# Mutating a nanobody against a restriction endonuclease S subunit

The starting design was a nanobody set against a loop-rich surface of restriction endonuclease subunit S from *Mycoplasmoides pneumoniae*. All structures and binding effects described here were computed, and none was measured experimentally.

Target sequence, possibly a single domain: MKDICEASHGREINTKYLRENQGIYPVYSSATSNEGEMGRIKTYDFDGEYVTWTTRWSYAGSIYYRNGKFSASSNCGILKVLNKEINPKFLAYALKKEAKKFVNTTSAIPILRTQKVVEIPIDFPP

Starting nanobody: QLQLVESGGGLVQAGGSLRLSCTASGFPKYMGWFRQGPGKEREFVASIDWDDGDTYYADSVKGRFTISRDNAKNTLYLQMNSLKSEDTAVYYCATFPLDDDDDDDDLIPAYWGKGTRVTVSS

Structure prediction before any mutation:
Amino acid sequence: MKDICEASHGREINTKYLRENQGIYPVYSSATSNEGEMGRIKTYDFDGEYVTWTTRWSYAGSIYYRNGKFSASSNCGILKVLNKEINPKFLAYALKKEAKKFVNTTSAIPILRTQKVVEIPIDFPP
Amino acid sequence: QLQLVESGGGLVQAGGSLRLSCTASGFPKYMGWFRQGPGKEREFVASIDWDDGDTYYADSVKGRFTISRDNAKNTLYLQMNSLKSEDTAVYYCATFPLDDDDDDDDLIPAYWGKGTRVTVSS
Repeated sequence: MKDICEASHGREINTKYLRENQGIYPVYSSATSNEGEMGRIKTYDFDGEYVTWTTRWSYAGSIYYRNGKFSASSNCGILKVLNKEINPKFLAYALKKEAKKFVNTTSAIPILRTQKVVEIPIDFPP
Repeated sequence: QLQLVESGGGLVQAGGSLRLSCTASGFPKYMGWFRQGPGKEREFVASIDWDDGDTYYADSVKGRFTISRDNAKNTLYLQMNSLKSEDTAVYYCATFPLDDDDDDDDLIPAYWGKGTRVTVSS
């Protein structure tokens, strides 16, 4: 995974910010509904094809394919596929099968950290 | 600067309900409840993301306890229903560090309240 993706996480975006900056671009976080979308704001930090994962809480390890303009909170990790031969939609599908197995649940808050997600073994079909 | 004050403990009969409160002087990102029963180590009960309301519960309290918060009052709650004698403990409100980059220590509580005692009689 490290050789094929660039991994990062979002920035702090809280509910006060959402109320003060309402707009049309989704903000993804750890929400249990609406595929992780916590709200919409006037700006976007990302534009294009990405795979996102929920980093914390009960839905840590949830995987989504994203294509468009969006932002992410610190509860949302972002994978940019760098290898042109790898389909981002397929990566999202493959990760959905494996990511939950790598969530750390031994603490008071379930978490799947960036360092762990890039180490998940994925079998790409020919 | 960050101060945590618990209240709401007391004596209650098994099967009963009790609501604990914790007042904080700020808006910490992650907060939780822990407890220490007689002769036992302190154990995790429930946690919450103060901003978006995401929660997590220990298996022993799932379905009986509800953690919640009131942003206007800077108050954390623990609603305890269907209480059992095993729930007898001193209950502590706690905060976690705000730095959540790749540091496993971020999820160890940094500040604790003094605790409130809950006694469940049969």

Numbering is sequential along each chain and follows no antibody scheme. Binder Tyr30, Ser47, Asp49, Asp54 and Tyr56 surrounded target Trp57, while binder Phe44, Tyr56, Phe96 and Leu107 covered the target's nonpolar stretch from Ala108 to Ile111. Hydrogen bonds reached target residues including Thr15, Ser30 and Asn75.

## Trial 1: Ile48Pro + Asp106Glu

Ile48Pro + Asp106Glu was predicted to destabilize the complex. Binder Ile48 had only grazed target Trp57, as Asp106 had target Arg113. The variant could not be placed reliably; proline may have distorted the backbone between binder Ser47 and Asp49.

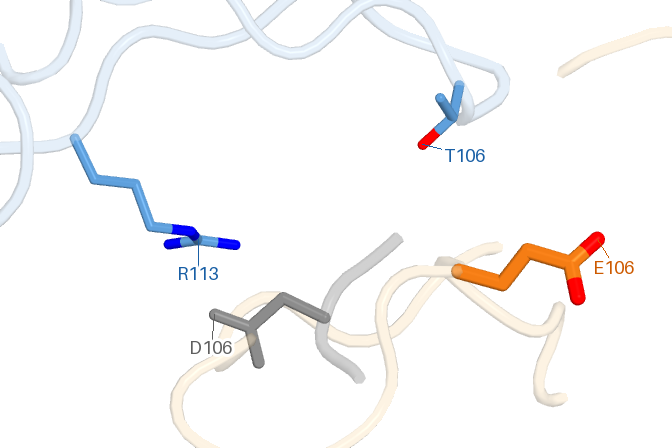
Asp106Glu laid onto the earlier pose near target Thr106 and Arg113, with the old side chain gray, the new one orange and target residues blue. Each close-up shows one of several predicted models, with close polar atoms joined by dashes; the text counts only contacts that most of the models share.

## Trial 2: Ser47Met + Asp102Ser

Predicted affinity decreased with Ser47Met + Asp102Ser. Binder Asp102 had been peripheral, but Ser47 had rested against target Trp57 and hydrogen-bonded to the target's Ala108 backbone. Methionine is bulkier and lacks the hydroxyl, a plausible cause, though no dependable pose emerged.

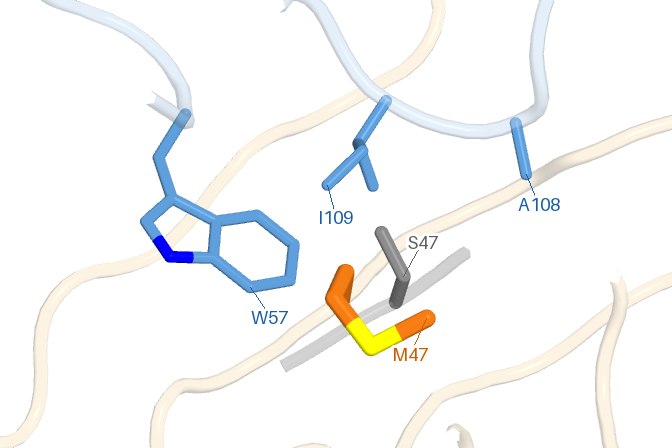
Ser47Met beside target Trp57, Ala108 and Ile109.

## Trial 3: Tyr56Ser

Tyr56Ser was predicted to be deleterious. The tyrosine had lain against target Trp57, Ala108 and Pro110. The variant's position was uncertain, but serine was probably too small to cover that nonpolar patch.

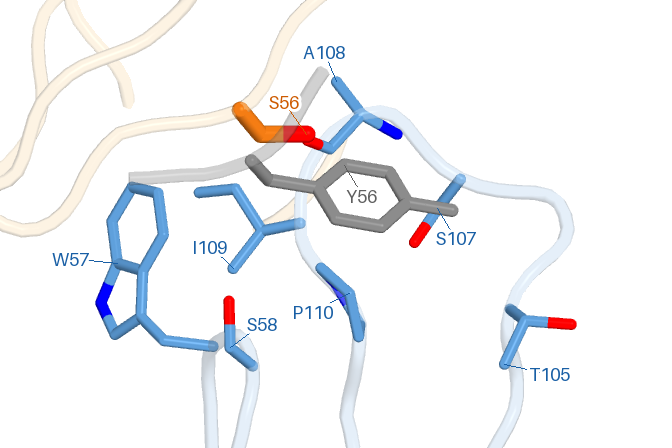
Tyr56Ser among target Trp57, Ala108 and Pro110.

## Trial 4: Thr55Ala + Pro97Thr

The Thr55Ala + Pro97Thr variant was predicted to bind worse. Binder Thr55 had bonded to target Ser58 through its backbone, which alanine retains, and Pro97 had made no consistent contact. With no reliable new pose, the contacts left this result unexplained.

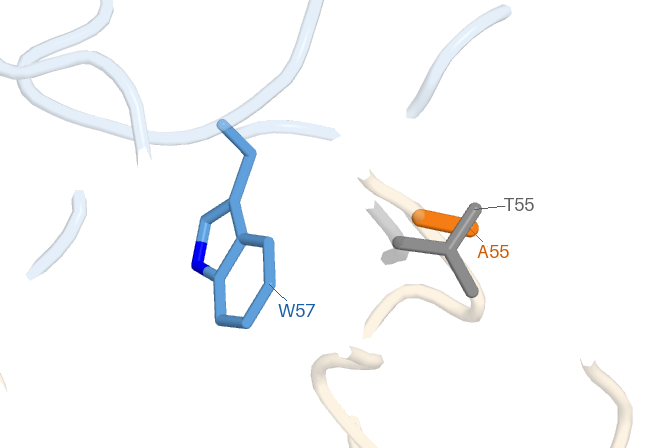
Thr55Ala near target Trp57.

## Trial 5: Ser47Asn + Leu107Val

Ser47Asn + Leu107Val was predicted to be harmful, so the starting design remained the best so far. Binder Leu107 had touched target Ile109 and Ile111, and Ser47 had sat against target Trp57 and Ala108. Asparagine, like methionine, may have crowded that site, but the pose was uncertain and neither mutation was isolated.

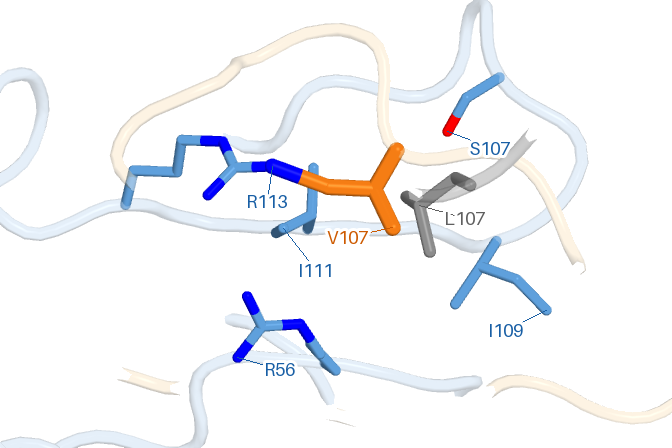
Leu107Val near target Ser107, Ile109 and Ile111.

## Trial 6: Asp54His

Asp54His was predicted to stabilize the complex and was carried forward. Like aspartate, histidine touched target Trp57 and hydrogen-bonded to target Ser30, but it also packed against that serine and bonded to its backbone. A ring offering both surface and polar atoms apparently outweighed the hydrogen bonds lost by binder Tyr30, Asp52 and Thr55.

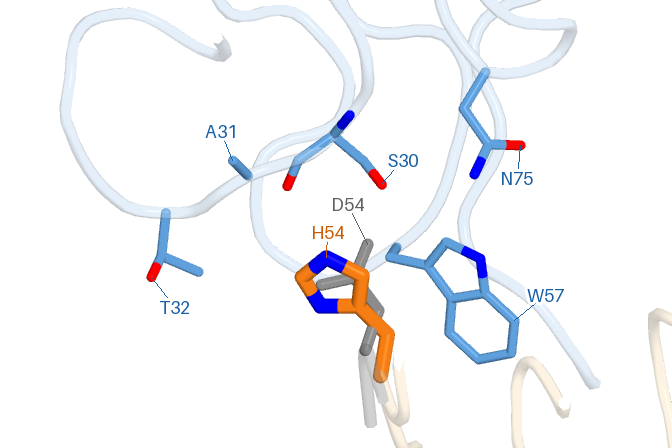
Asp54His beside target Ser30, Ala31 and Trp57.

## Trial 7: Asp52Glu + Leu107Val

With Asp52Glu + Leu107Val, predicted affinity increased greatly, and both were kept. In the best design so far, both old residues had only skimmed the target. The longer Glu52 hydrogen-bonded to target Ser29 and Asn75 and lay against Met38. Binder Val107 packed against target Ile109 and Ile111, and its backbone bonded to target Ser107. Either mutation could have driven the gain.

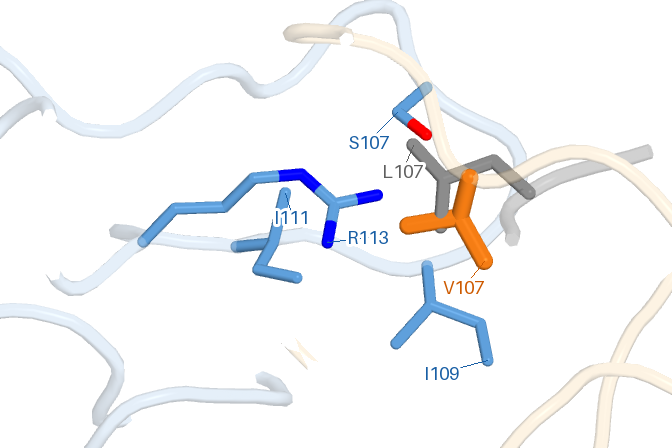
Leu107Val among target Ser107, Ile109, Ile111 and Arg113.

## Trial 8: Asp106Thr + Val107Leu

Asp106Thr + Val107Leu was predicted to be deleterious. Threonine gave up the aspartate's hydrogen bond to target Asn104 and its backbone bond to target Arg113. Leucine still met target Ile109 but no longer Ile111. Both losses may have loosened this binder loop.

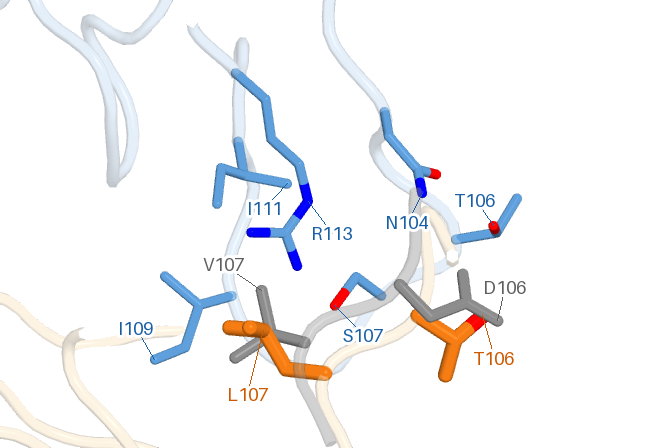
Asp106Thr + Val107Leu near target Asn104, Ile109, Ile111 and Arg113.

## Trial 9: Glu52Trp + Asp102Val

Glu52Trp + Asp102Val was predicted to destabilize the complex severely. Tryptophan spread over target Asn14, Thr15, Leu18 and Met38 but forfeited the hydrogen bonds to target Ser29 and Asn75. Binder position 102 stayed marginal. Added packing and new salt bridges apparently could not replace the hydrogen bonds lost here and elsewhere.

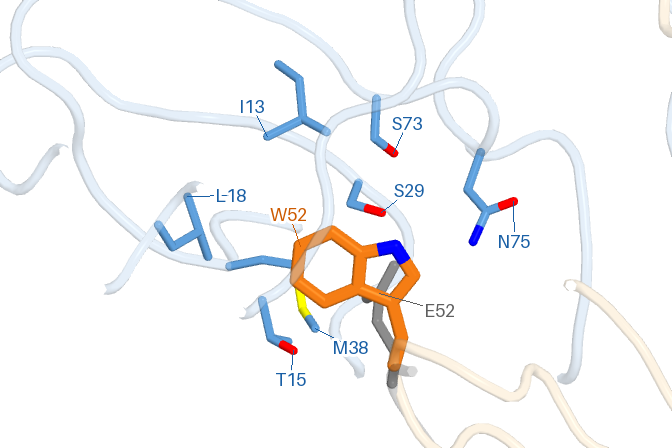
Glu52Trp among target Thr15, Leu18, Ser29, Met38 and Asn75.

## Trial 10: Tyr30Arg + Asp101Leu

The Tyr30Arg + Asp101Leu variant was predicted to bind worse. Binder Tyr30 had packed against target Arg56, Trp57 and Ile109. Arginine kept a hydrogen bond to target Asn75 but lost that packing and brought positive charge near target Arg56. These costs probably exceeded the value of a new backbone bond from binder Leu101 to Arg56.

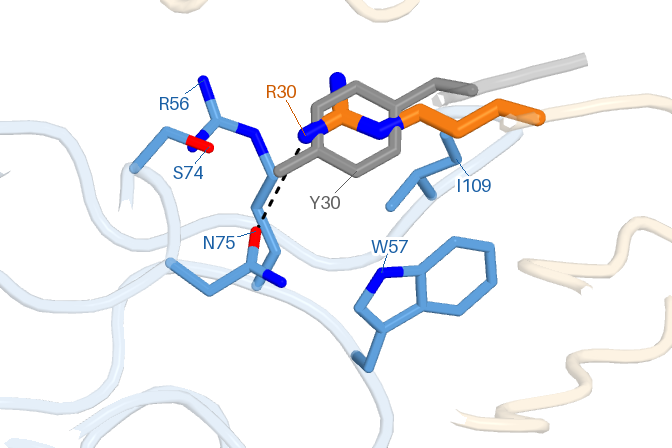
Tyr30Arg beside target Arg56, Trp57, Asn75 and Ile109.

## Trial 11: Trp50Met + Leu98Asp

Trp50Met + Leu98Asp was predicted to be beneficial and became part of the best design so far. Binder position 50 made no lasting contact before or after. Asp98 lost the leucine's packing against target Glu12 and its backbone bond to target Arg56, and put negative charge near Glu12. These contacts did not explain the improvement.

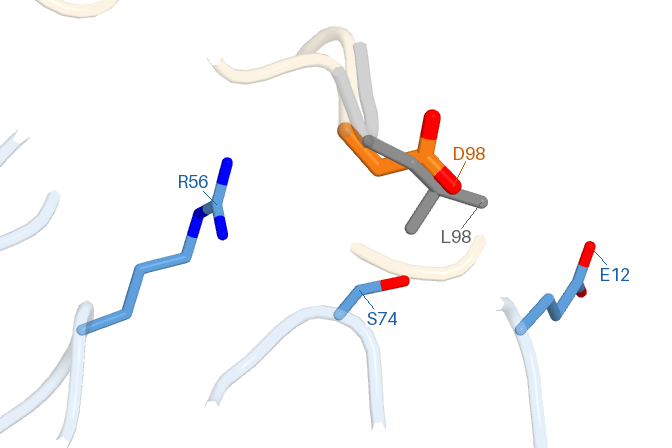
Leu98Asp near target Glu12, Arg56 and Ser74.

## Trial 12: Glu52His + Val107Thr

Glu52His + Val107Thr decreased predicted affinity. Histidine still touched target Met38 but, like tryptophan, made no bond to target Ser29 or Asn75. Threonine, valine's more polar counterpart, lost the contact with target Ile109 and the backbone bond to target Ser107. Either loss could have been responsible.

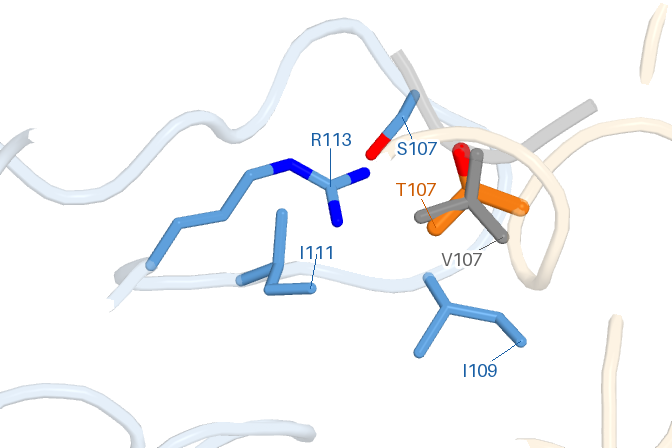
Val107Thr beside target Ser107, Ile109 and Ile111.

## Trial 13: Asp49Glu + His54Asp

Asp49Glu + His54Asp was predicted to be very harmful. Binder Glu49 stayed against target Trp57 but lost the hydrogen bond to target Asn75, perhaps through excess length; binder Tyr30 lost its bond there too. Restoring Asp54 removed the packing and backbone bond at target Ser30, which trial 6 suggested were valuable.

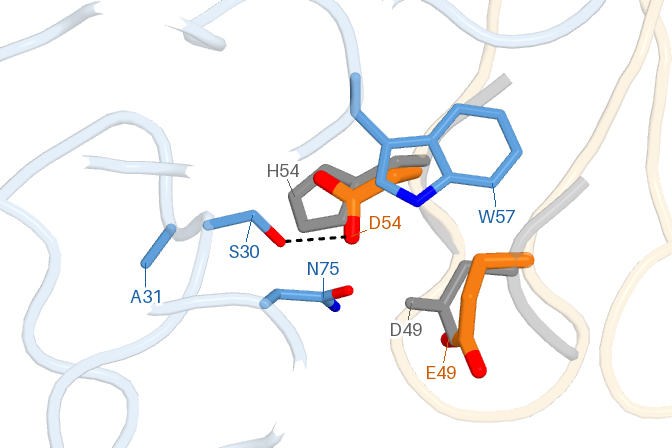
Asp49Glu + His54Asp near target Ser30, Trp57 and Asn75.

## Trial 14: Asp98Leu + Val107Leu

Asp98Leu + Val107Leu was predicted to destabilize the complex. Binder Leu98 removed the like-charge pairing with target Glu12, but Leu107 met target Ser107 and Arg113 instead of Ile109 and Ile111. Binder Asp99 and Asp100 also lost hydrogen bonds to target Arg56 and Thr114, respectively, suggesting a less well seated loop.

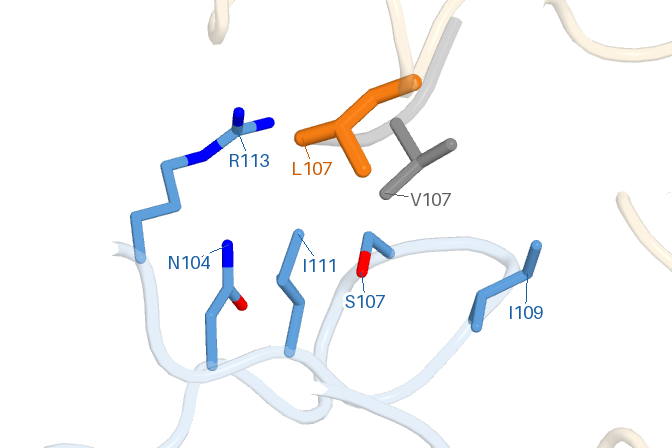
Val107Leu among target Ser107, Ile109, Ile111 and Arg113.

## Trial 15: Val107Tyr

Predicted affinity decreased with Val107Tyr. Tyrosine kept contact with target Ile109 and Ile111 and added a hydrogen bond to target Arg56, but lost the backbone bond to target Ser107. Binder Asp100 and Asp106 also lost contacts, so the larger ring may have displaced the loop.

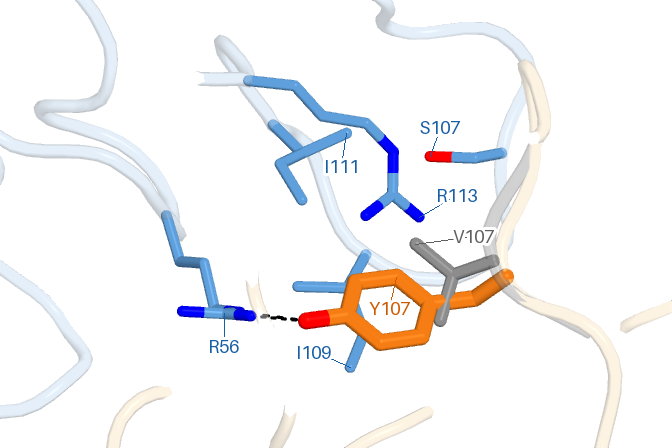
Val107Tyr beside target Arg56, Ser107, Ile109 and Ile111.

## Trial 16: Phe96Tyr + Asp99Leu

The Phe96Tyr + Asp99Leu variant was predicted to bind far worse. Binder Tyr96 still covered target Ala108 and Ile109, while Leu99 kept the backbone bond to target Arg56 and added packing. Elsewhere, binder Tyr56 and Asp100 lost bonds to the target backbone, but the contacts did not account for so large a decline.

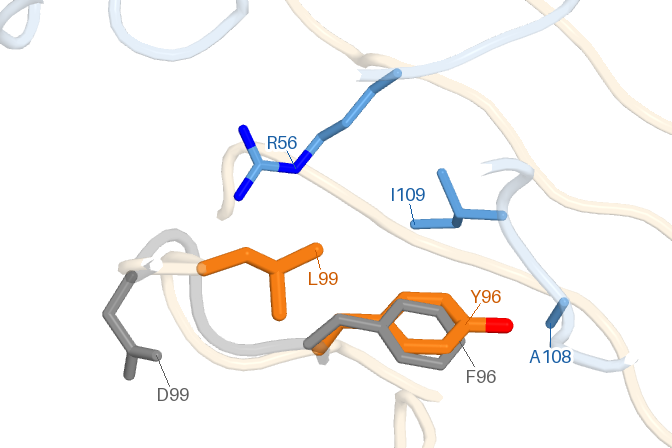
Phe96Tyr + Asp99Leu near target Arg56, Ala108 and Ile109.

## The final design and what the target favors

The best design overall came from trial 11. It carried Trp50Met + Asp52Glu + Asp54His + Leu98Asp + Leu107Val and was predicted to bind far better than the start, with a confidently modelled interface.

Final nanobody: QLQLVESGGGLVQAGGSLRLSCTASGFPKYMGWFRQGPGKEREFVASIDMDEGHTYYADSVKGRFTISRDNAKNTLYLQMNSLKSEDTAVYYCATFPDDDDDDDDDVIPAYWGKGTRVTVSS

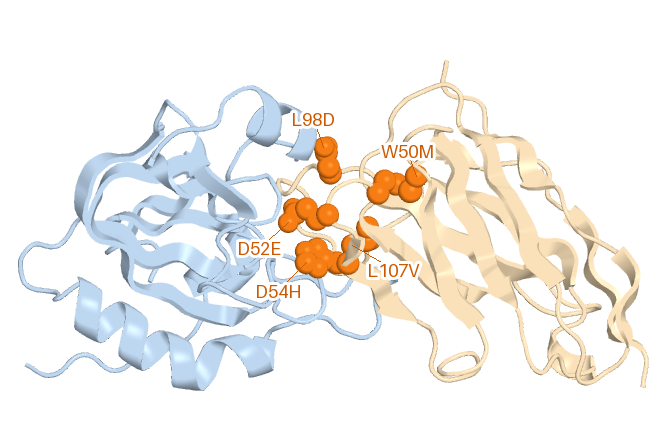
The final complex, with the target pale blue, the binder pale orange and side chains that differ from the start as orange spheres.

The predictions favored rings around target Trp57: binder Tyr30, His54 and Tyr56, the last two supported by single mutations. Beside them, the preferred design had a small Ser47 and carboxylates of suitable reach, Asp49 and Glu52, hydrogen-bonded to target Asn75. Against the target's nonpolar stretch, the predictions favored binder Phe96 and a compact, hydrophobic Val107, with the binder's acidic loop bonding to target Arg56, Asn104, Arg113 and Thr114, often through its backbone.

In the binder, the predictions argued against shrinking Tyr56 to serine or enlarging Val107 to tyrosine. Less certainly, because the mutations came in pairs, they disfavored positive charge at position 30, longer side chains at 47 and 49, proline at 48, rings at 52, and Phe96Tyr + Asp99Leu. Extra packing was generally a poor predicted trade when it cost the hydrogen bonds to target Asn75 or those anchoring the acidic loop.